The target was a mannitol dehydrogenase N-terminal domain-containing protein from Bacteroidota.

Target sequence: MSEFHPKIVIFGAGKIGRSFIGQLFSSGGFQVIFVDIFEPIISELNRKKGYKVIVKSDHISEIIEITNVRGY

Starting minibinder: HSRFRLERVRSEEIVRLLRSALPFLRRSSSSLLRRLAQRRYRIESMWALTEGGRVVAALIRVRDEDGGLVPFAFSRAAMEALRRLQ

The predicted pose of the binder on its target:
């Protein structure tokens, strides 16, 4: 049976793309695919096989790791 | 601190963003992205993401010819860049 995984394509691997859109869709089971040919973060994201999102509140910091991700 | 809102919209601009982006995917070194750009899509919904009243991203949910959901998202910087191609 061929594997079917939902995918989201995000143009722009900056803060909003990673910290909100990428996190939201990754938590929903989507593979996150970033497209940004001028941003060095794409190379680092692929090398590390993911990225971290730091969620801060008034007195707690939480780290969420996003690993189902590719950049191009 | 800033608050995010995601609001459903009807926007010809968001449709144009997707259309401007597809040729870029057609030329990608990724066979996955090239195949995504070759599929036929039906628009399901469009959304604007705002932070403190400022649009910071757009999303467009489409369905491919197999009925699969394929969301595309554009950061503000990507929207600005794609607009210059129009």
């Amino acid at each position: 049976m061929s594997e079917f995984h939902p995918k989201i394509v995000i143009f722009g691997a900056g803060k909003i793309g990673r910290s909100f859109i990428g996190q939201l869709f990754s938590s929903g089971g989507f593979q996150v695919i970033f497209v940004d040919i001028f941003e060095p973060i794409i190379s680092e994201l692929n090398r590390k096989k993911g990225y971290k999102v730091i969620v801060k509140s008034d007195h707690i910091s939480e780290i969420i790791e996003i690993t189902n991700v590719r950049g191009y | 601190h800033s608050r995010f809102r995601l609001e459903r919209v009807r926007s010809e601009e968001i449709v144009r963003l997707l259309r401007s982006a597809l040729p870029f995917l057609r030329r990608s070194s990724s066979s996955l992205l090239r195949r995504l750009a070759q599929r036929r899509y039906r628009i399901e919904s469009m959304w604007a993401l705002t932070e403190g009243g400022r649009v910071v991203a757009a999303l467009i949910r489409v369905r491919d010819e197999d009925g699969g959901l394929v969301p595309f998202a554009f950061s503000r910087a990507a929207m600005e860049a794609l607009r210059r191609l129009q």

All structures and outcomes here were computed, not measured, and real binding may differ.

The first mutant changed the binder's serine 30 to aspartate, proline 71 to valine and serine 75 to threonine. Ser30 had touched target Tyr72, while Pro71 and Ser75 made backbone hydrogen bonds to target Val9 and Phe11. The edits were predicted to impair binding severely against the starting design, which remained the reference. No reliable pose emerged, and no single edit could be blamed.

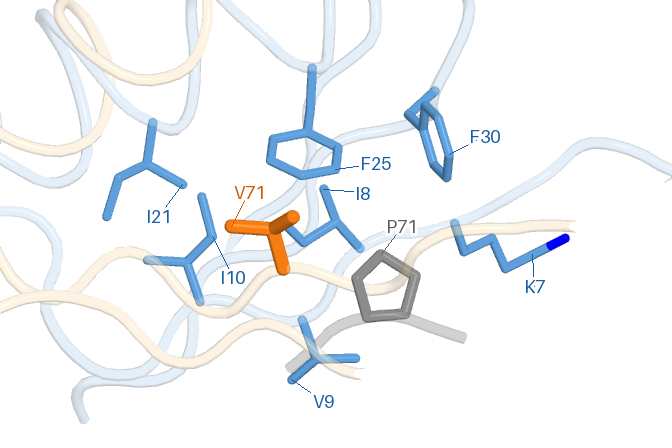
Proline 71 (gray) to valine (orange), overlaid on the earlier pose, near target Ile8, Phe25 and Phe30 (blue). Throughout, dashed lines are the polar contacts of just the one model drawn; a bond that most other predictions lack is treated as absent in the text.

Next came glycine 68 to methionine, at a position in the binder's fourth strand with no steady target contact. Predicted binding improved, and this mutant became the reference. Met68 grazed target Phe4, perhaps adding a little hydrophobic contact that glycine could not offer.

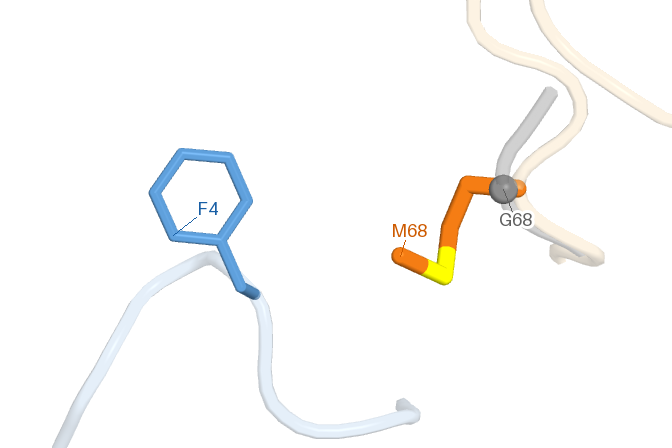
Glycine 68 to methionine, beside target Phe4.

Another mutant combined serine 30 to tyrosine, alanine 73 to methionine and phenylalanine 74 to isoleucine. On the target, Ser30 had touched Tyr72, Ala73 had met Ile10 and Ile21, and Phe74 had rested on Phe11. Modelled binding was greatly impaired. The binder could not be placed reliably, possibly because methionine crowded the paired strands, though that edit was not isolated.

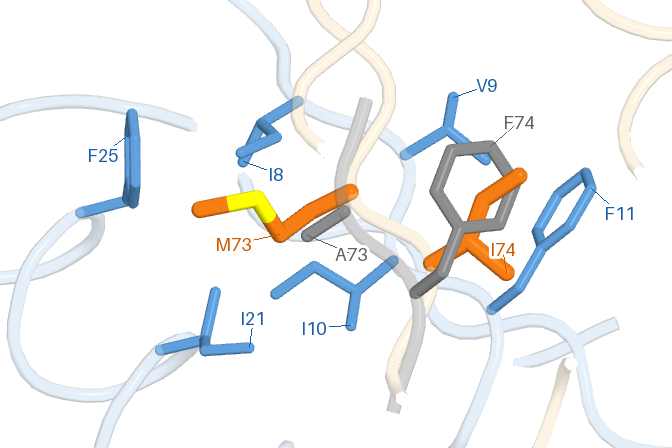
Alanine 73 to methionine and phenylalanine 74 to isoleucine, near target Ile10, Phe11 and Ile21.

Leucine 32 to arginine altered a second-helix residue lying against target Lys7. This was predicted to impair binding. Arg32 hydrogen-bonded to target Gln31 and touched target Ile33, but a positive charge near the lysine may have outweighed those gains.

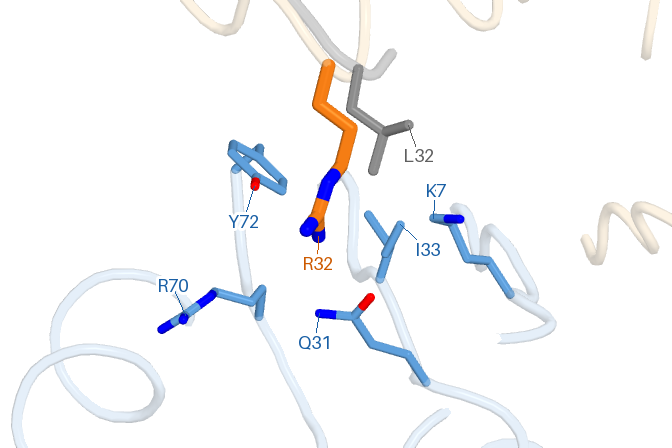
Leucine 32 to arginine, near target Lys7, Gln31 and Ile33.

Arginine 39 to lysine came with methionine 68 to tyrosine and phenylalanine 74 to valine. Arg39 had no steady partner, Met68 had grazed target Phe4, and Phe74 had met target Phe11. Together they impaired predicted binding. Tyr68 and Val74 packed against the same partners, so the contacts gave no clear explanation.

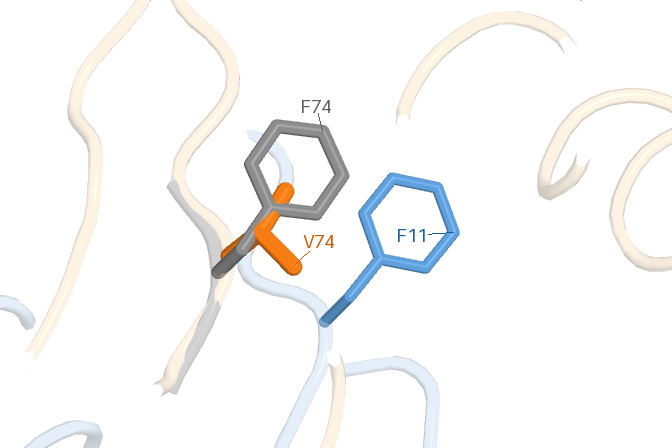
Phenylalanine 74 to valine, against target Phe11.

The next mutant carried methionine 68 to glutamate, serine 75 to threonine and arginine 76 to glutamate. Met68 had brushed target Phe4, Ser75 had bonded to target Phe11, and Arg76 had no lasting contact. Predicted binding hardly changed, so the reference stayed. Glu68 met target Phe4, and Thr75 added target Gly12 while keeping serine's hydrogen bonds, suggesting that either hydroxyl side chain fitted.

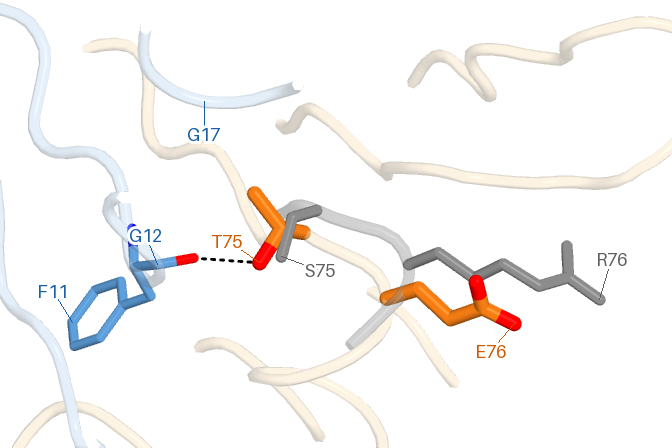
Serine 75 to threonine and arginine 76 to glutamate, with target Phe11 and Gly12.

Alanine 21 to leucine enlarged a first-helix residue facing target Phe11. The prediction was impaired binding. Leu21 still met that ring, but binder Phe24 lost target Ile37 and binder Leu25 lost target Val35, as though the bulk had nudged the helix away.

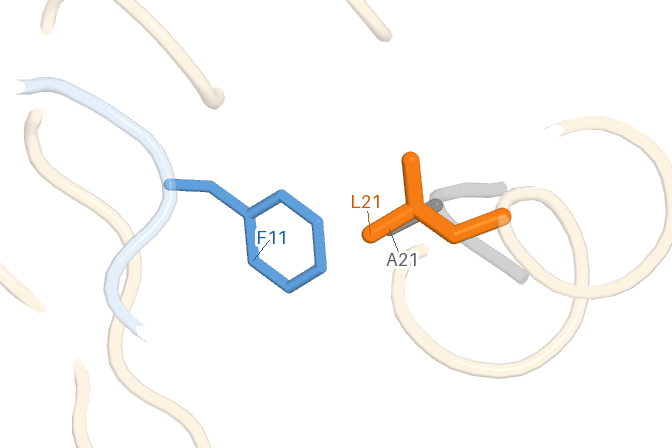
Alanine 21 to leucine, against target Phe11.

Alanine 73 to isoleucine was tried alone. The alanine had faced target Ile10 and Ile21, its backbone bonded to target Val9 and Phe11. Computed binding was badly impaired. No dependable pose remained, probably because a branched side chain did not fit where the two strands paired.

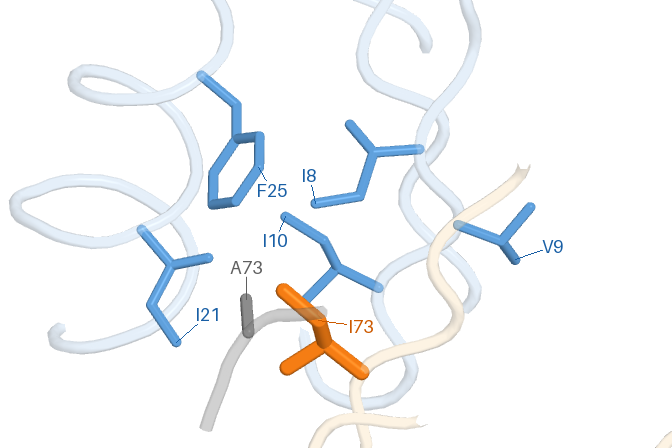
Alanine 73 to isoleucine, near target Ile8, Ile10 and Ile21.

Leucine 36 to asparagine changed a second-helix residue that only brushed target Val9. It was predicted to impair binding sharply. Asn36 had no steady contact, and the first helix lost target Val35 and Ile37. The leucine may have supported the helices from within the binder's hydrophobic core.

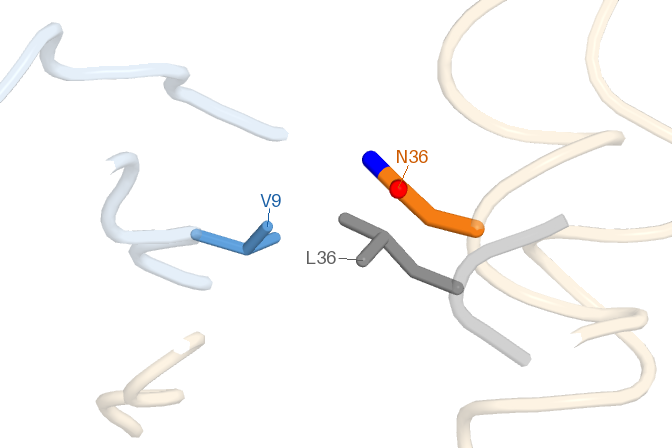
Leucine 36 to asparagine, near target Val9.

In the third strand, alanine 57 to asparagine replaced a residue lightly touching target Ile16 and Ile21. This impaired modelled binding. Asn57 pressed against target Ile21, probably burying a polar amide among side chains unable to hydrogen-bond with it.

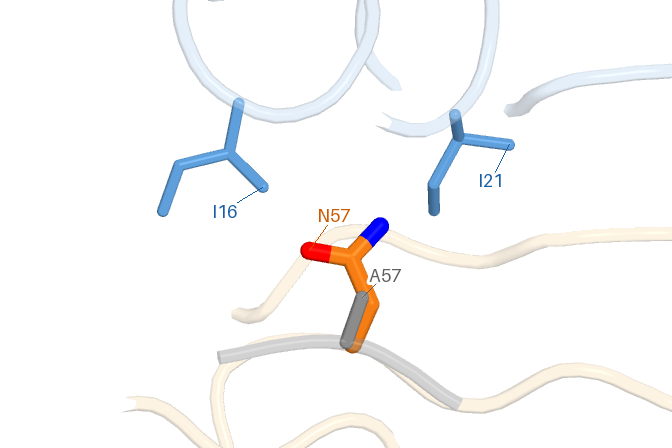
Alanine 57 to asparagine, near target Ile16 and Ile21.

Leucine 32 to lysine revisited the contact with target Lys7. Binding was predicted to be impaired. Lys32 found no stable partner, and the first helix lost target Val35 and Ile37. As with arginine, charge repulsion was a plausible cause.

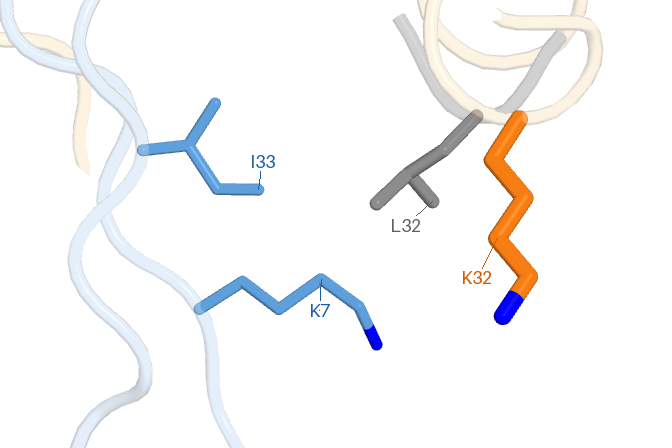
Leucine 32 to lysine, near target Lys7 and Ile33.

Leucine 59 to alanine trimmed a third-strand side chain resting on target Phe25. Predicted binding stayed about level, and the edit was not kept. Ala59 no longer reached the target, suggesting that this contact contributed little.

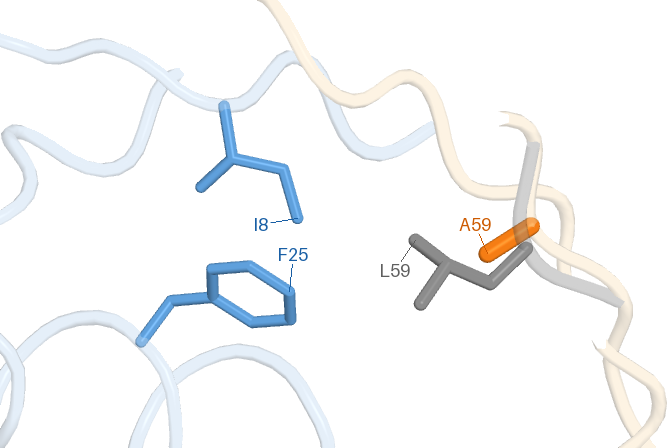
Leucine 59 to alanine, with target Ile8 and Phe25.

Along the fourth strand, one mutant joined valine 70 to aspartate, alanine 73 to valine and serine 75 to valine. Val70 had grazed target Lys7, Ala73 had bonded to target Val9 and Phe11, and Ser75 to that same Phe11. A large impairment of binding was predicted. The pose became uncertain; crowding at 73, the lost hydroxyl and the new charge could each have contributed.

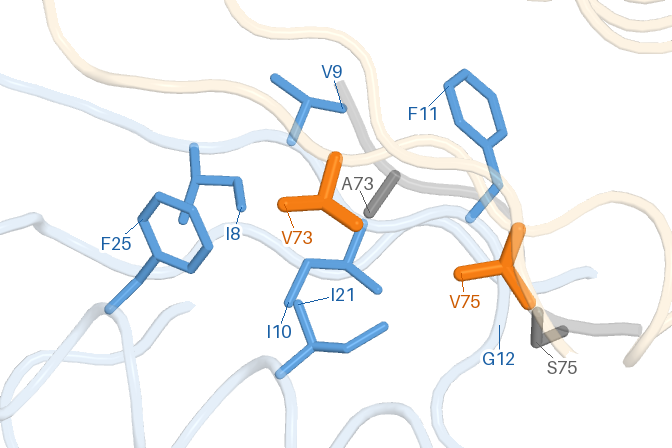
Alanine 73 and serine 75 to valine, overlaid on the earlier pose, near target Val9, Ile10 and Phe11.

Phenylalanine 4 to alanine accompanied alanine 21 to arginine and leucine 25 to phenylalanine. Binder Phe4 had covered target Ile16 and Phe20; the other two had touched target Phe11, with Leu25 also reaching target Val35. Predicted binding was heavily impaired. Ala4 lost target Ile16, and although Arg21 and Phe25 kept their partners, binder Phe24 lost target Ile37. Both reduced packing and helix crowding were possible causes.

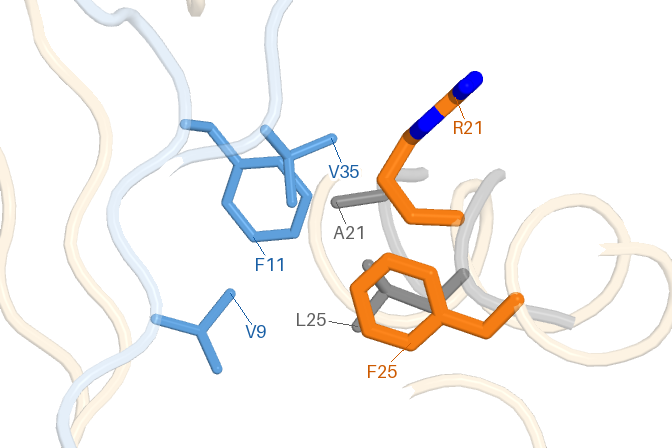
Leucine 25 to phenylalanine and alanine 21 to arginine, near target Phe11 and Val35.

Alanine 57 to phenylalanine returned to the light contact with target Ile16 and Ile21. It was predicted to improve binding and joined Met68 in the reference. The ring packed against target Ile10, Ile16, Gly17 and Ile21, apparently filling a hydrophobic hollow for which alanine was too small and asparagine too polar.

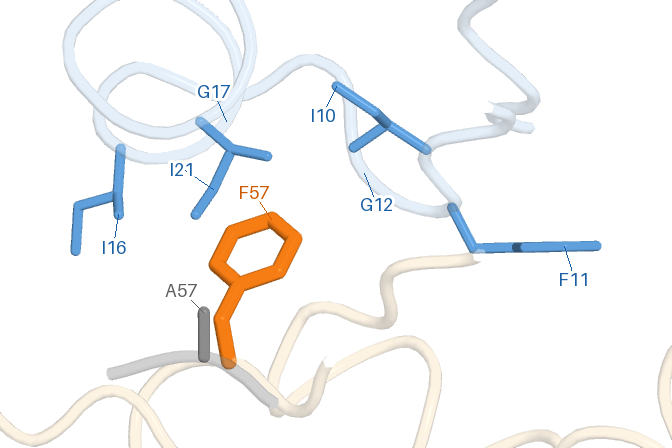
Alanine 57 to phenylalanine, among target Ile10, Ile16, Gly17 and Ile21.

Then came leucine 6 to phenylalanine, arginine 35 to alanine and proline 71 to valine. Only Pro71 had steady contacts, with target Ile8, Val9, Phe25 and Phe30. Modelled binding improved, and all three edits entered the reference. In a shifted pose, Phe6 reached target Phe20 and Leu24, while Ala35 stayed out of contact. Val71 added a backbone hydrogen bond to target Lys7, plausibly through the amide hydrogen that proline lacks. The credit could not be divided.

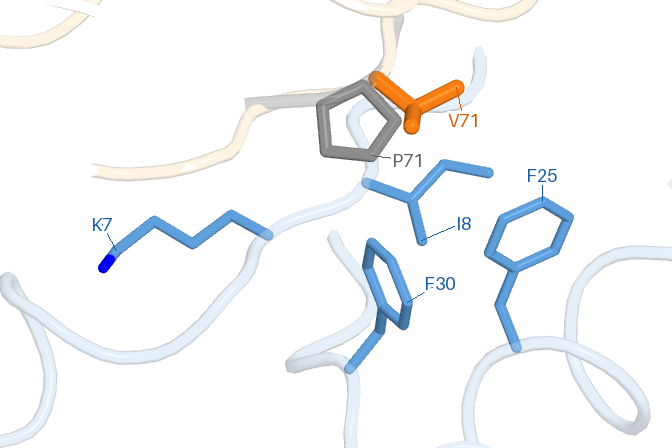
Proline 71 to valine, with the old binder overlaid on the new pose, near target Lys7, Ile8 and Phe30.

Leucine 32 to histidine was combined with methionine 68 to isoleucine and arginine 84 to leucine. Leu32 had touched target Lys7 and Ile33, Met68 target Phe4 and Lys7, and Arg84 nothing consistently. With predicted binding essentially unchanged, the reference stood. The pose moved, His32 and Leu84 lacked steady contacts, and Ile68 only skimmed the target, so the lost packing seemed dispensable.

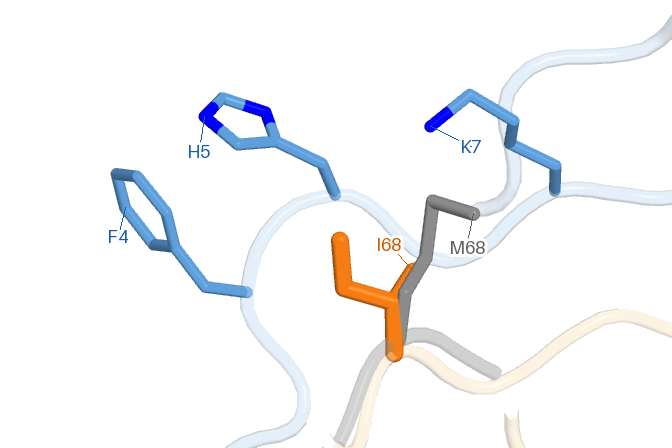
Methionine 68 to isoleucine, with the old binder overlaid on the new pose, near target Phe4, His5 and Lys7.

Alanine 73 to phenylalanine changed a residue now lying against target Ile8 and Ile10. The edit was predicted to impair binding. Phe73 kept the strand pairing and reached target Ile21, but binder Phe4 lost target Ile16 and Phe20, and binder Phe6 also left that Phe20. The ring may have wedged the first strand away.

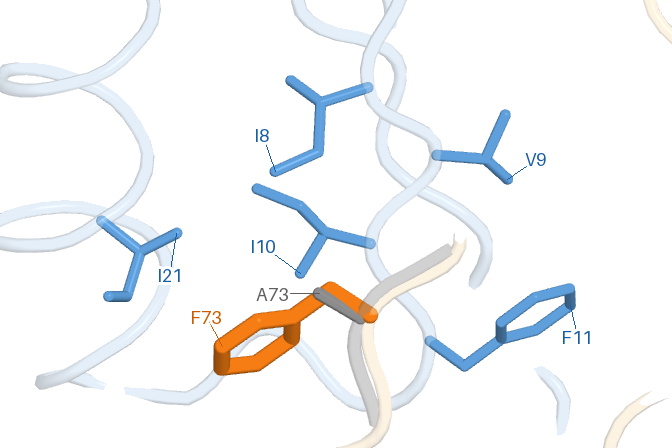
Alanine 73 to phenylalanine, near target Ile8, Ile10 and Ile21.

Another mutant brought serine 29 to alanine, valine 56 to glutamate and leucine 59 to alanine. These residues had touched target Tyr72, Ile16 and Phe25, respectively. Computed binding was much the same, and the edits were dropped. Glu56 still met target Ile16, while both alanines lost contact, again suggesting a minor role for Leu59.

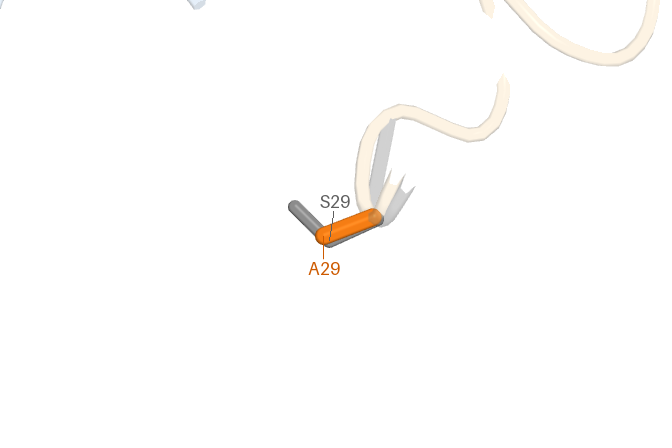
Serine 29 to alanine, with the old binder overlaid on the new pose and no target residue near enough to draw.

The best design therefore carried leucine 6 to phenylalanine, arginine 35 to alanine, alanine 57 to phenylalanine, glycine 68 to methionine and proline 71 to valine. Together these were predicted to improve binding greatly over the start, with a confidently modelled interface.

Final minibinder: HSRFRFERVRSEEIVRLLRSALPFLRRSSSSLLRALAQRRYRIESMWALTEGGRVVFALIRVRDEDGMLVVFAFSRAAMEALRRLQ

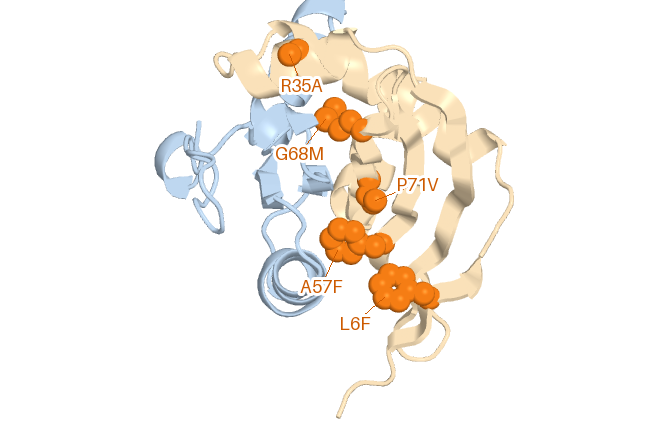
The final complex, with the target pale blue, the binder pale orange and the changed side chains as orange spheres.

The predictions favored a binder whose fourth strand paired, through positions 69, 71, 73 and 75, with the backbone of target Lys7, Val9 and Phe11. That strand did best with alanine at 73, accepted serine or threonine at 75, and preferred methionine to glycine at 68. Around it, they favored hydrophobic packing: Phe57 among target Ile10, Ile16 and Ile21, binder Phe4 against target Phe20, and Ala21, Leu25 and Phe74 around target Phe11, with leucine retained at 36. Binder Phe6 and Val71 were favored only as part of a combined change. The predictions argued against extra bulk at binder positions 21 and 73, polar asparagine at 36 and 57, and arginine or lysine at 32.